User: The target is a universal stress protein from Halobacteria.

Target sequence: MTRVLVTVERADRDRALLERAKALAVGAETDEDLLVVALATPEAYEEIEETLAVIGRAEHTTYAEDDVLDGVSADVEDTANDVLEPDVGYELRTIVAGVDEQAEALLGVANRTGCDHIFLPGYRRSPTKKAIFGDRAQRVILDFDGSVTVGMN

Starting minibinder: VFFTVTPSGDVYRDGEPFSEEDFMFWVLRFVARKGRPATEEDYDALREAFDAGDYDRLEELVR

The two are predicted to dock like this:
């Protein structure tokens, strides 16, 4: 039995990761939906919130927290629909967490949902401007009791 | 390119086993075996040993 979690940080960059996760799920012939996790920082959330506040004042509308979350994950949802449907079903979740807390949040979601494979972006620019595995990917590799696939581009 | 690490510590590149000829092999082994994230100093040591072809040093670093 295989359930796959795929992390999407930037829909334009991480499309290939979604395609790779889809290929694994199809090959495994699982009935489980993919778990697509849209990953954002509180700063990104606040930027969307402020944008909607400006629009809301102009249109005399107030946006709720769920509207902000939809805005944060909209590109991920669009990309997931394009890549996965109709061949593979998915569930979408949005995690808003600081950079240092994202690995723990991903591990928590994977464990609560019974995922045994996590896909996530691995590239991070070092202080010396070299491409390396990011701390988030390393923490997931270290602490996940399952397989971890890291996309490097 | 996609790298996979299994719970047993086996590593794959694009679904295929791969070897010590690839720098990323040593990075993934380091992460899987050390029980802590690699620091920039760790990356530099791995890179230096790898570029020098010093596989004894690489094995020591990931042990």
């Amino acid at each position: 039995m295989t359930r796959v979690l795929v992390t999407v940080e930037r829909a334009d960059r991480d499309r290939a990761l979604l395609e790779r996760a889809k290929a694994l799920a199809v090959g495994a012939e699982t009935d489980e939906d993919l778990l697509v996790v849209a990953l954002a920082t509180p700063e990104a959330y606040e930027e969307i919130e402020e944008t909607l506040a400006v629009i809301g004042r102009a249109e005399h509308t107030t946006y709720a927290e769920d509207d902000v979350l939809d805005g944060v994950s909209a590109d991920v949802e669009d990309t997931a629909n394009d890549v996965l449907e109709p061949d593979v079903g998915y569930e979408l979740r949005t995690i808003v967490a600081g950079v240092d807390e994202q690995a723990e949040a991903l591990l928590g979601v994977a464990n609560r949902t019974g995922c045994d494979h996590i896909f996530l972006p691995g590239y991070r620019r070092s202080p010396t401007k070299k491409a390396i595995f990011g701390d988030r990917a390393q923490r997931v590799i270290l602490d996940f009791d399952g397989s971890v696939t890291v996309g490097m581009n | 390119v996609f790298f996979t690490v299994t719970p047993s510590g086996d590593v794959y590149r694009d679904g295929e086993p791969f070897s010590e000829e690839d720098f990323m092999f040593w990075v993934l082994r380091f992460v899987a075996r050390k029980g802590r994230p690699a620091t920039e100093e760790d990356y530099d040591a791995l890179r230096e040993a790898f570029d020098a072809g010093d596989y004894d040093r690489l094995e020591e670093l990931v042990r």

The structures and changes in binding discussed here are all predicted, not measured. How would binding shift if the binder took on P37M?

Reply: It would probably not shift. In a binder loop, Pro37 rests against the target's Gln138. Methionine also reaches Asp135, Arg139 and Leu142, but the wider contact brings no clear benefit.

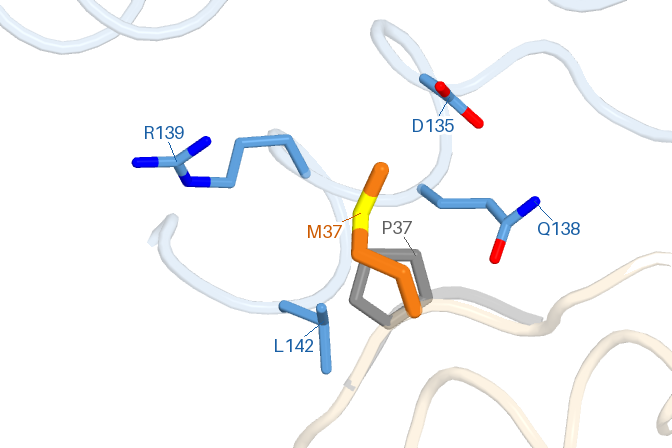
P37M, with the old side chain gray, the new one orange, and target Asp135, Gln138, Arg139 and Leu142 blue. Dashes in these pictures mark polar contacts in a single prediction; some don't hold up in repeat predictions, and the text doesn't count them.

User: Which better describes the V31I mutant: a stronger binder than the running best, or a weaker one?

Reply: Neither; it is predicted to bind equivalently. On the binder's first helix, isoleucine keeps valine's contacts with target Gln138 and Ile141 and adds Leu142. The starting design remains the running best.

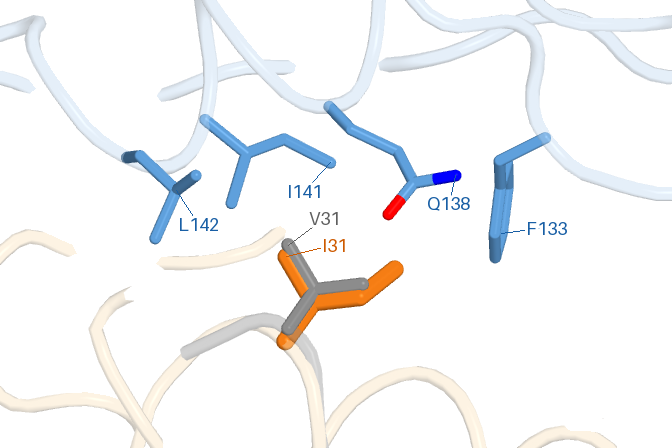
V31I beside target Phe133, Gln138, Ile141 and Leu142.

User: Are V1P, F3Y and P37M together predicted to strengthen or weaken binding?

Reply: They are predicted to strengthen it, and all carry forward. On the binder's first strand, Pro1 keeps the backbone hydrogen bond to target Met152 and now also packs against it. Tyr3 retains the bond to target Val150 and contact with Met152 but leaves Phe133, while Met37 again broadens the loop's reach. P37M alone changed little, suggesting that the strand substitutions matter, though neither is isolated.

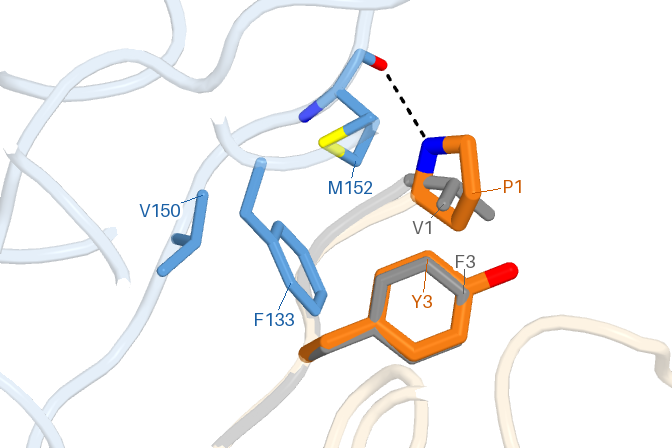
F3Y and V1P with target Phe133, Val150 and Met152.

User: How would binding shift with P1M and P7H?

Reply: It would likely weaken. Met1 keeps the backbone bond to target Met152 but loses proline's packing. In the loop after the strand, Pro7 meets target Gly146 and Ser147, whereas histidine meets only Gly146. Binder Asp14 also loses its backbone bond to target Arg20. Either rigid proline may help seat the strand.

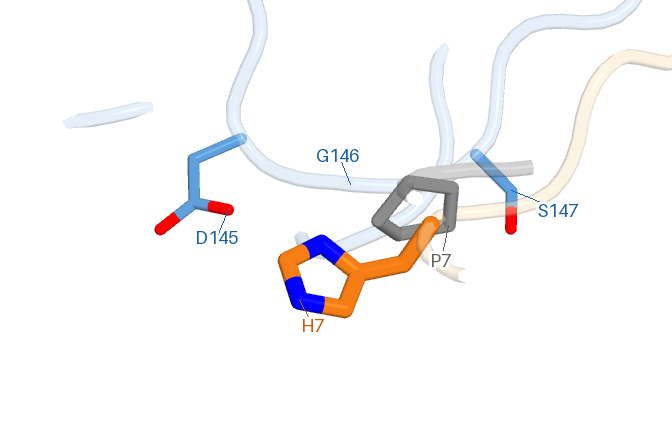
P7H near target Asp145, Gly146 and Ser147.

User: Does A38L make a stronger binder than the running best, or a weaker one?

Reply: A stronger one, by prediction, so it is kept. This loop position already hydrogen-bonds to target Gln138 through its backbone. Leucine adds packing against the same residue, which may support and shelter that bond.

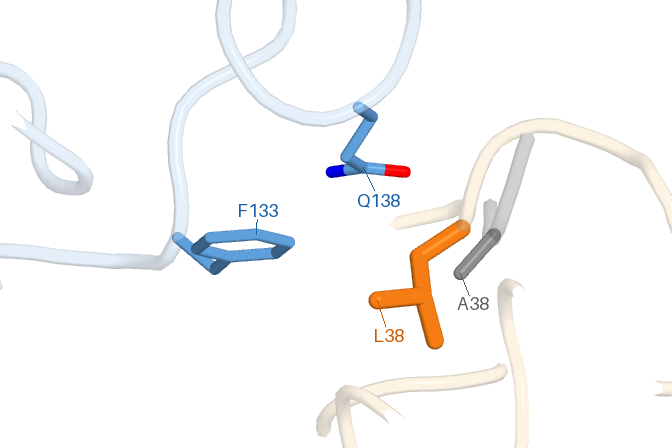
A38L beside target Phe133 and Gln138.

User: Is E40D predicted to strengthen or weaken binding?

Reply: Neither; predicted binding stays about the same. Glu40, on the binder's second helix, leans on target Lys129. The shorter aspartate makes no lasting contact, suggesting that this interaction contributes little.

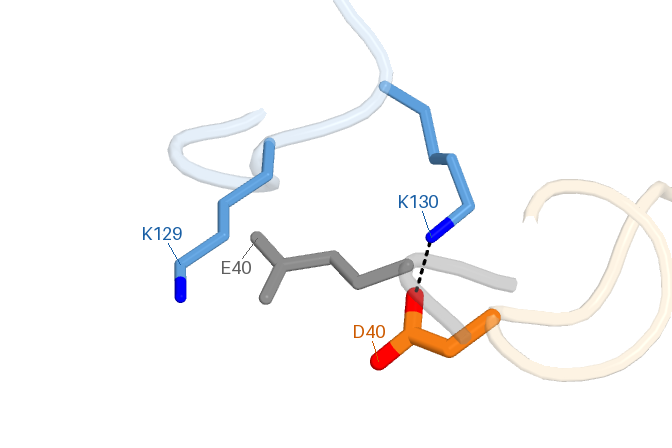
E40D near target Lys129 and Lys130.

User: How would binding respond to F2I, G35P and E40I?

Reply: It would likely weaken greatly. The strand's Phe2 nestles among target Ala16, Leu17, Arg20, Thr149 and Gly151; isoleucine reaches only Arg20. Loop position 35 still grazes target Leu142, and Ile40 only brushes Lys129. Target Phe133 trades binder Val27 for Tyr3, and Leu142 loses binder Val31 and Met37. Removing the ring that spans the target's helix and strand is a plausible cause, though the other substitutions may contribute.

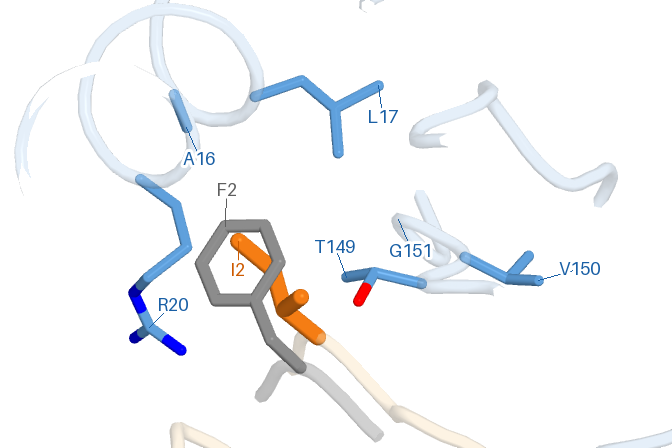
F2I among target Ala16, Leu17, Arg20, Thr149 and Gly151.

User: Is the E48A mutant a stronger binder or a weaker one?

Reply: Neither; its modelled binding is equivalent. This position on the second helix has no sustained target contact with either side chain.

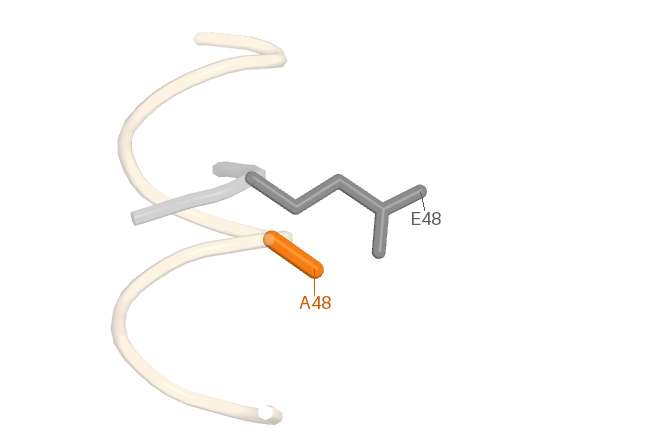
E48A, with no target residue close enough to draw.

User: Are M24K, M37L and Y43F expected to strengthen or weaken binding?

Reply: They are expected to weaken it. On the first helix, Met24 lies against target Phe133 and Met152; lysine instead meets Ile132 and brings positive charge near Arg124, which may repel it. Leu37 gives up target Asp135 and Arg139, and binder Leu38 stops packing against Gln138. On the second helix, Phe43 keeps target Ile132 and adds Lys130. No single substitution can be blamed.

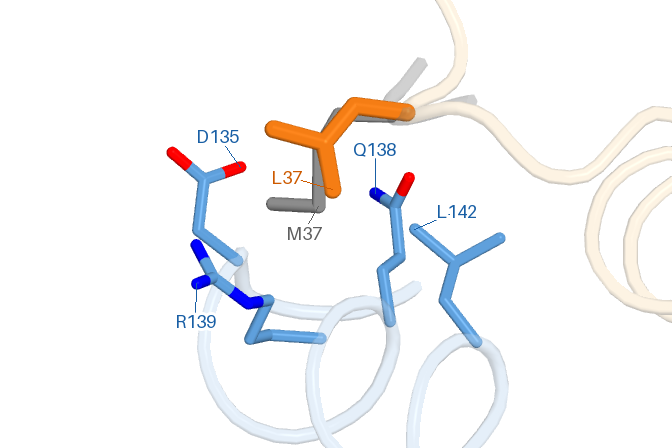
M37L with target Asp135, Gln138, Arg139 and Leu142.

User: How would binding shift if the binder took on R36V?

Reply: It would probably hold level. Arginine and valine alike only skim target Leu142 from this loop position.

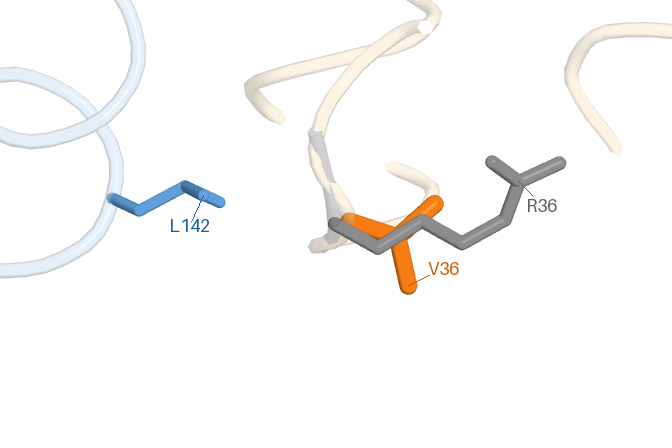
R36V near target Leu142.

User: Which better describes the L38F mutant: stronger or weaker?

Reply: Neither; computed binding is equivalent, so leucine stays. Phenylalanine preserves the backbone bond to target Gln138 without packing against it, and binder Val31 loses target Leu142. Packing against Gln138 therefore seems an incomplete explanation of leucine's earlier benefit.

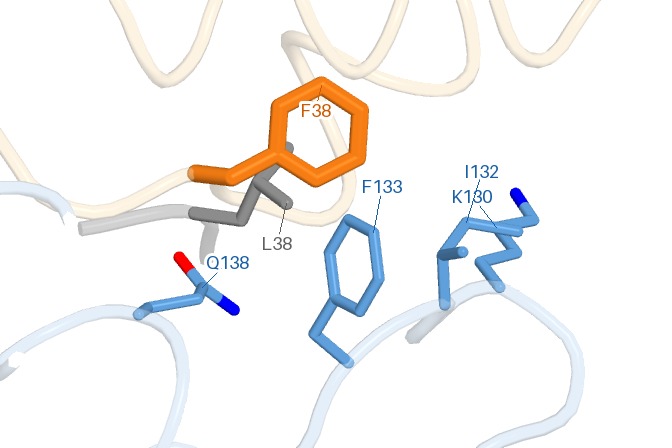
L38F beside target Lys130, Ile132, Phe133 and Gln138.

User: Are F18L and F50H predicted to strengthen or weaken binding?

Reply: They are predicted to strengthen it, and both join the running best. Neither loop position 18 nor position 50 on the second helix steadily touches the target, before or after. Binder Val31 and Met37 even lose target Leu142, and Leu38 loses its packing against Gln138. The contacts do not explain this gain.

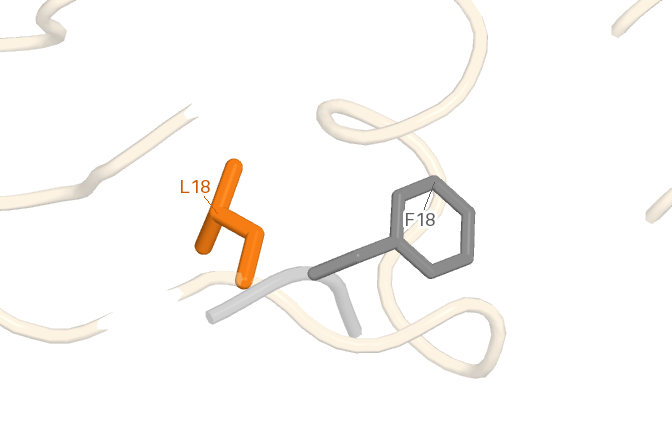
F18L, with no target residue within drawing range.

User: What would E40F do to binding?

Reply: It would probably change little. In the running best, Glu40 forms a salt bridge with target Lys130 and touches Ile132, while phenylalanine merely grazes Thr128. Again, the glutamate's contacts look dispensable.

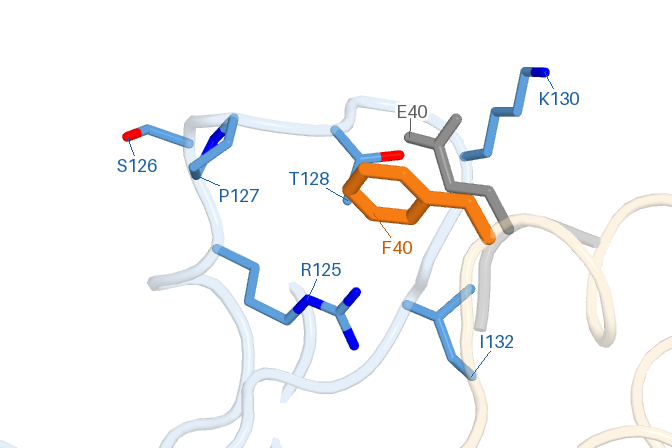
E40F near target Thr128, Lys130 and Ile132.

User: Do Y3F, L18F and L38A give a stronger binder or a weaker one?

Reply: A weaker one, by prediction. All restore starting residues. Phe3 keeps tyrosine's contacts and Phe18 stays off the interface, but Ala38 loses the packing that leucine now makes against target Ile132. That loss may matter, though it is not isolated. Binder Met37 regains target Leu142 and Tyr43 hydrogen-bonds to Gln138, apparently without compensating.

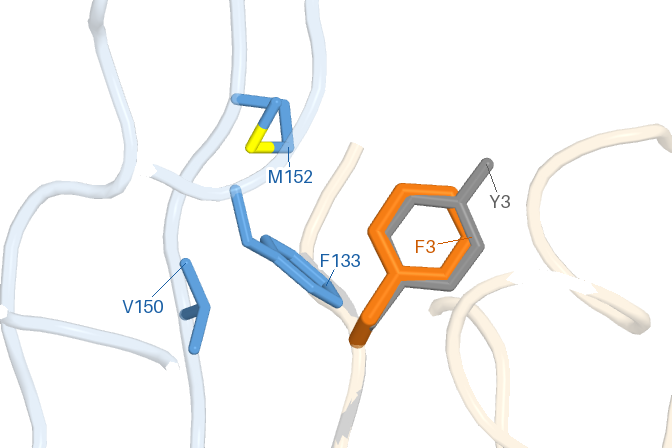
Y3F with target Phe133, Val150 and Met152.

User: Are Y3W and M24Y expected to strengthen or weaken binding?

Reply: They are expected to weaken it. Trp3 keeps tyrosine's contacts and adds target Phe133, but position 24 moves from Phe133 to Ala131, and binder Val27 loses Phe133 too. The bulkier side chains may crowd the first helix away from that ring.

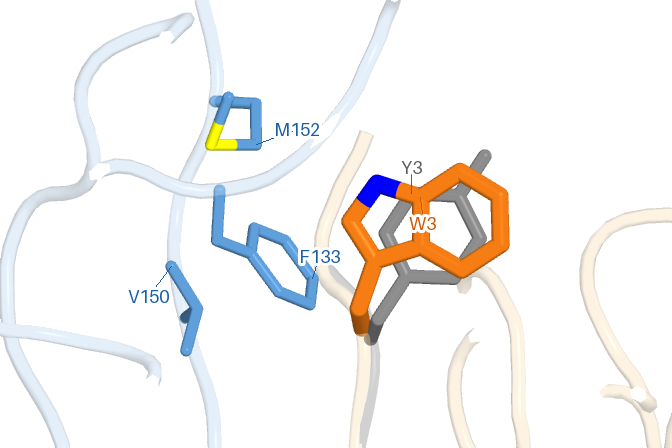
Y3W beside target Phe133, Val150 and Met152.

User: How would binding shift with F2V, T4L and V31S?

Reply: It would likely weaken. Of Phe2's target partners, valine keeps only Arg20. Further along the strand, Leu4 lacks threonine's hydroxyl and loses the hydrogen bond to target Thr149, while Ser31 keeps target Ile141 but loses Gln138. Any of these losses could outweigh a new salt bridge between binder Asp14 and target Arg20.

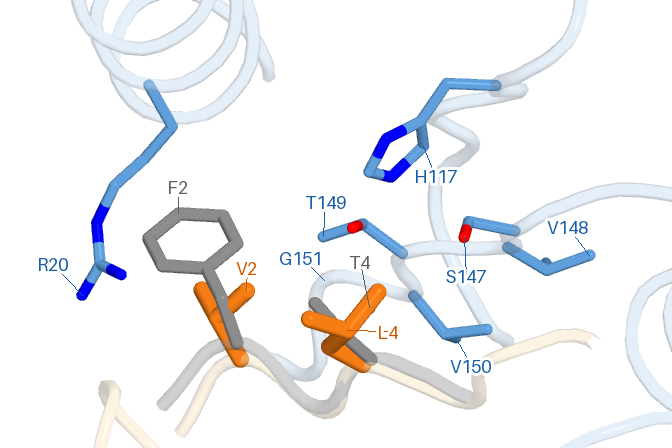
F2V and T4L with target Arg20, His117 and Ser147 through Gly151.

User: Is the V5S mutant stronger than the running best, or weaker?

Reply: It is predicted to be stronger, and serine is kept. This strand residue retains its backbone bond to target Val148 but gives up valine's packing against Ile141. A smaller side chain might let the strands settle together, but the contacts do not establish why it helps.

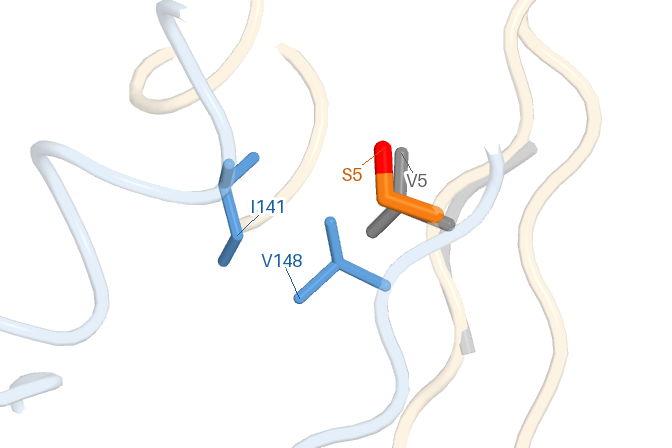
V5S beside target Ile141 and Val148.

User: Is L38H predicted to strengthen or weaken binding?

Reply: It is predicted to weaken it. Histidine loses both the packing against target Ile132 and the backbone bond to Gln138, and binder Met37 also parts from Gln138. Alanine, leucine and phenylalanine all keep that bond, so histidine may unseat the loop.

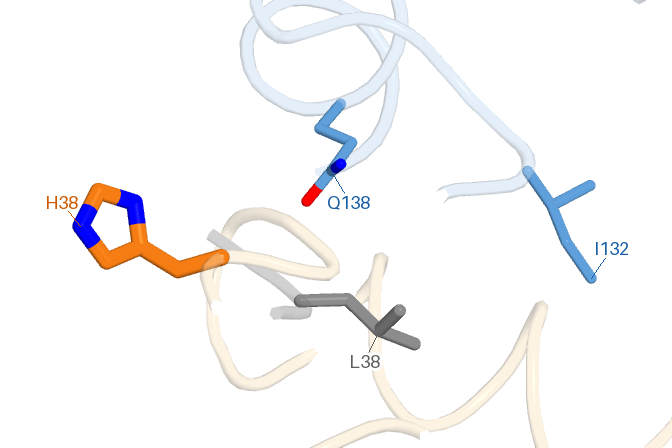
L38H near target Ile132 and Gln138.

User: Which design is best overall, and what does this target want from a binder?

Reply: The best carries V1P, F3Y, V5S, F18L, P37M, A38L and F50H. It is predicted to bind far better than the start, with a confidently modelled interface.

Final sequence: PFYTSTPSGDVYRDGEPLSEEDFMFWVLRFVARKGRMLTEEDYDALREAHDAGDYDRLEELVR

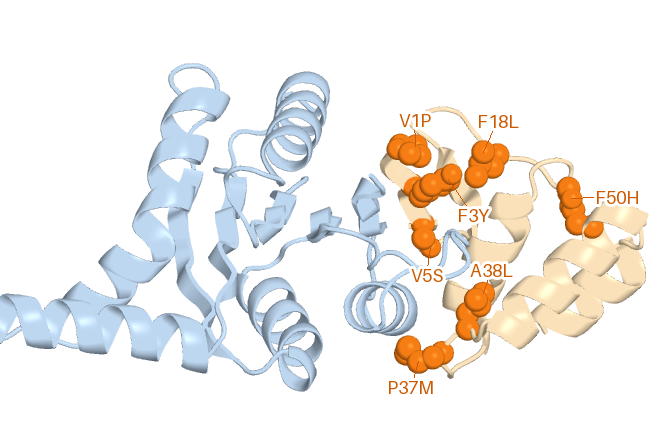
The whole final complex, with the target pale blue, the binder pale orange and side chains that differ from the start as orange spheres.

The predictions favor a binder strand whose positions 1, 3 and 5 pair through the backbone with target Met152, Val150 and Val148. They favor a small serine at 5 and, on evidence from combined substitutions, aromatic Phe2 and Tyr3, a hydrogen-bonding Thr4, and prolines at 1 and 7.

Beyond the strand, the favored design surrounds target Phe133 with nonpolar Met24, Val27 and Leu28, and sets Val31 against target Gln138 and Ile141. Binder position 38 does best with a sizeable hydrophobic side chain and an intact backbone bond to Gln138. Met37 covers target Asp135, Gln138 and Arg139, Tyr43 lies along the target's 130–132 loop, and Asp44 pairs with target Lys130.

Binder positions 36, 40 and 48 tolerate the single substitutions tried. The predictions argue against histidine at 38 and, less directly, against smaller aliphatic residues at 2, positive charge at 24, and extra bulk at 3 and 24 together.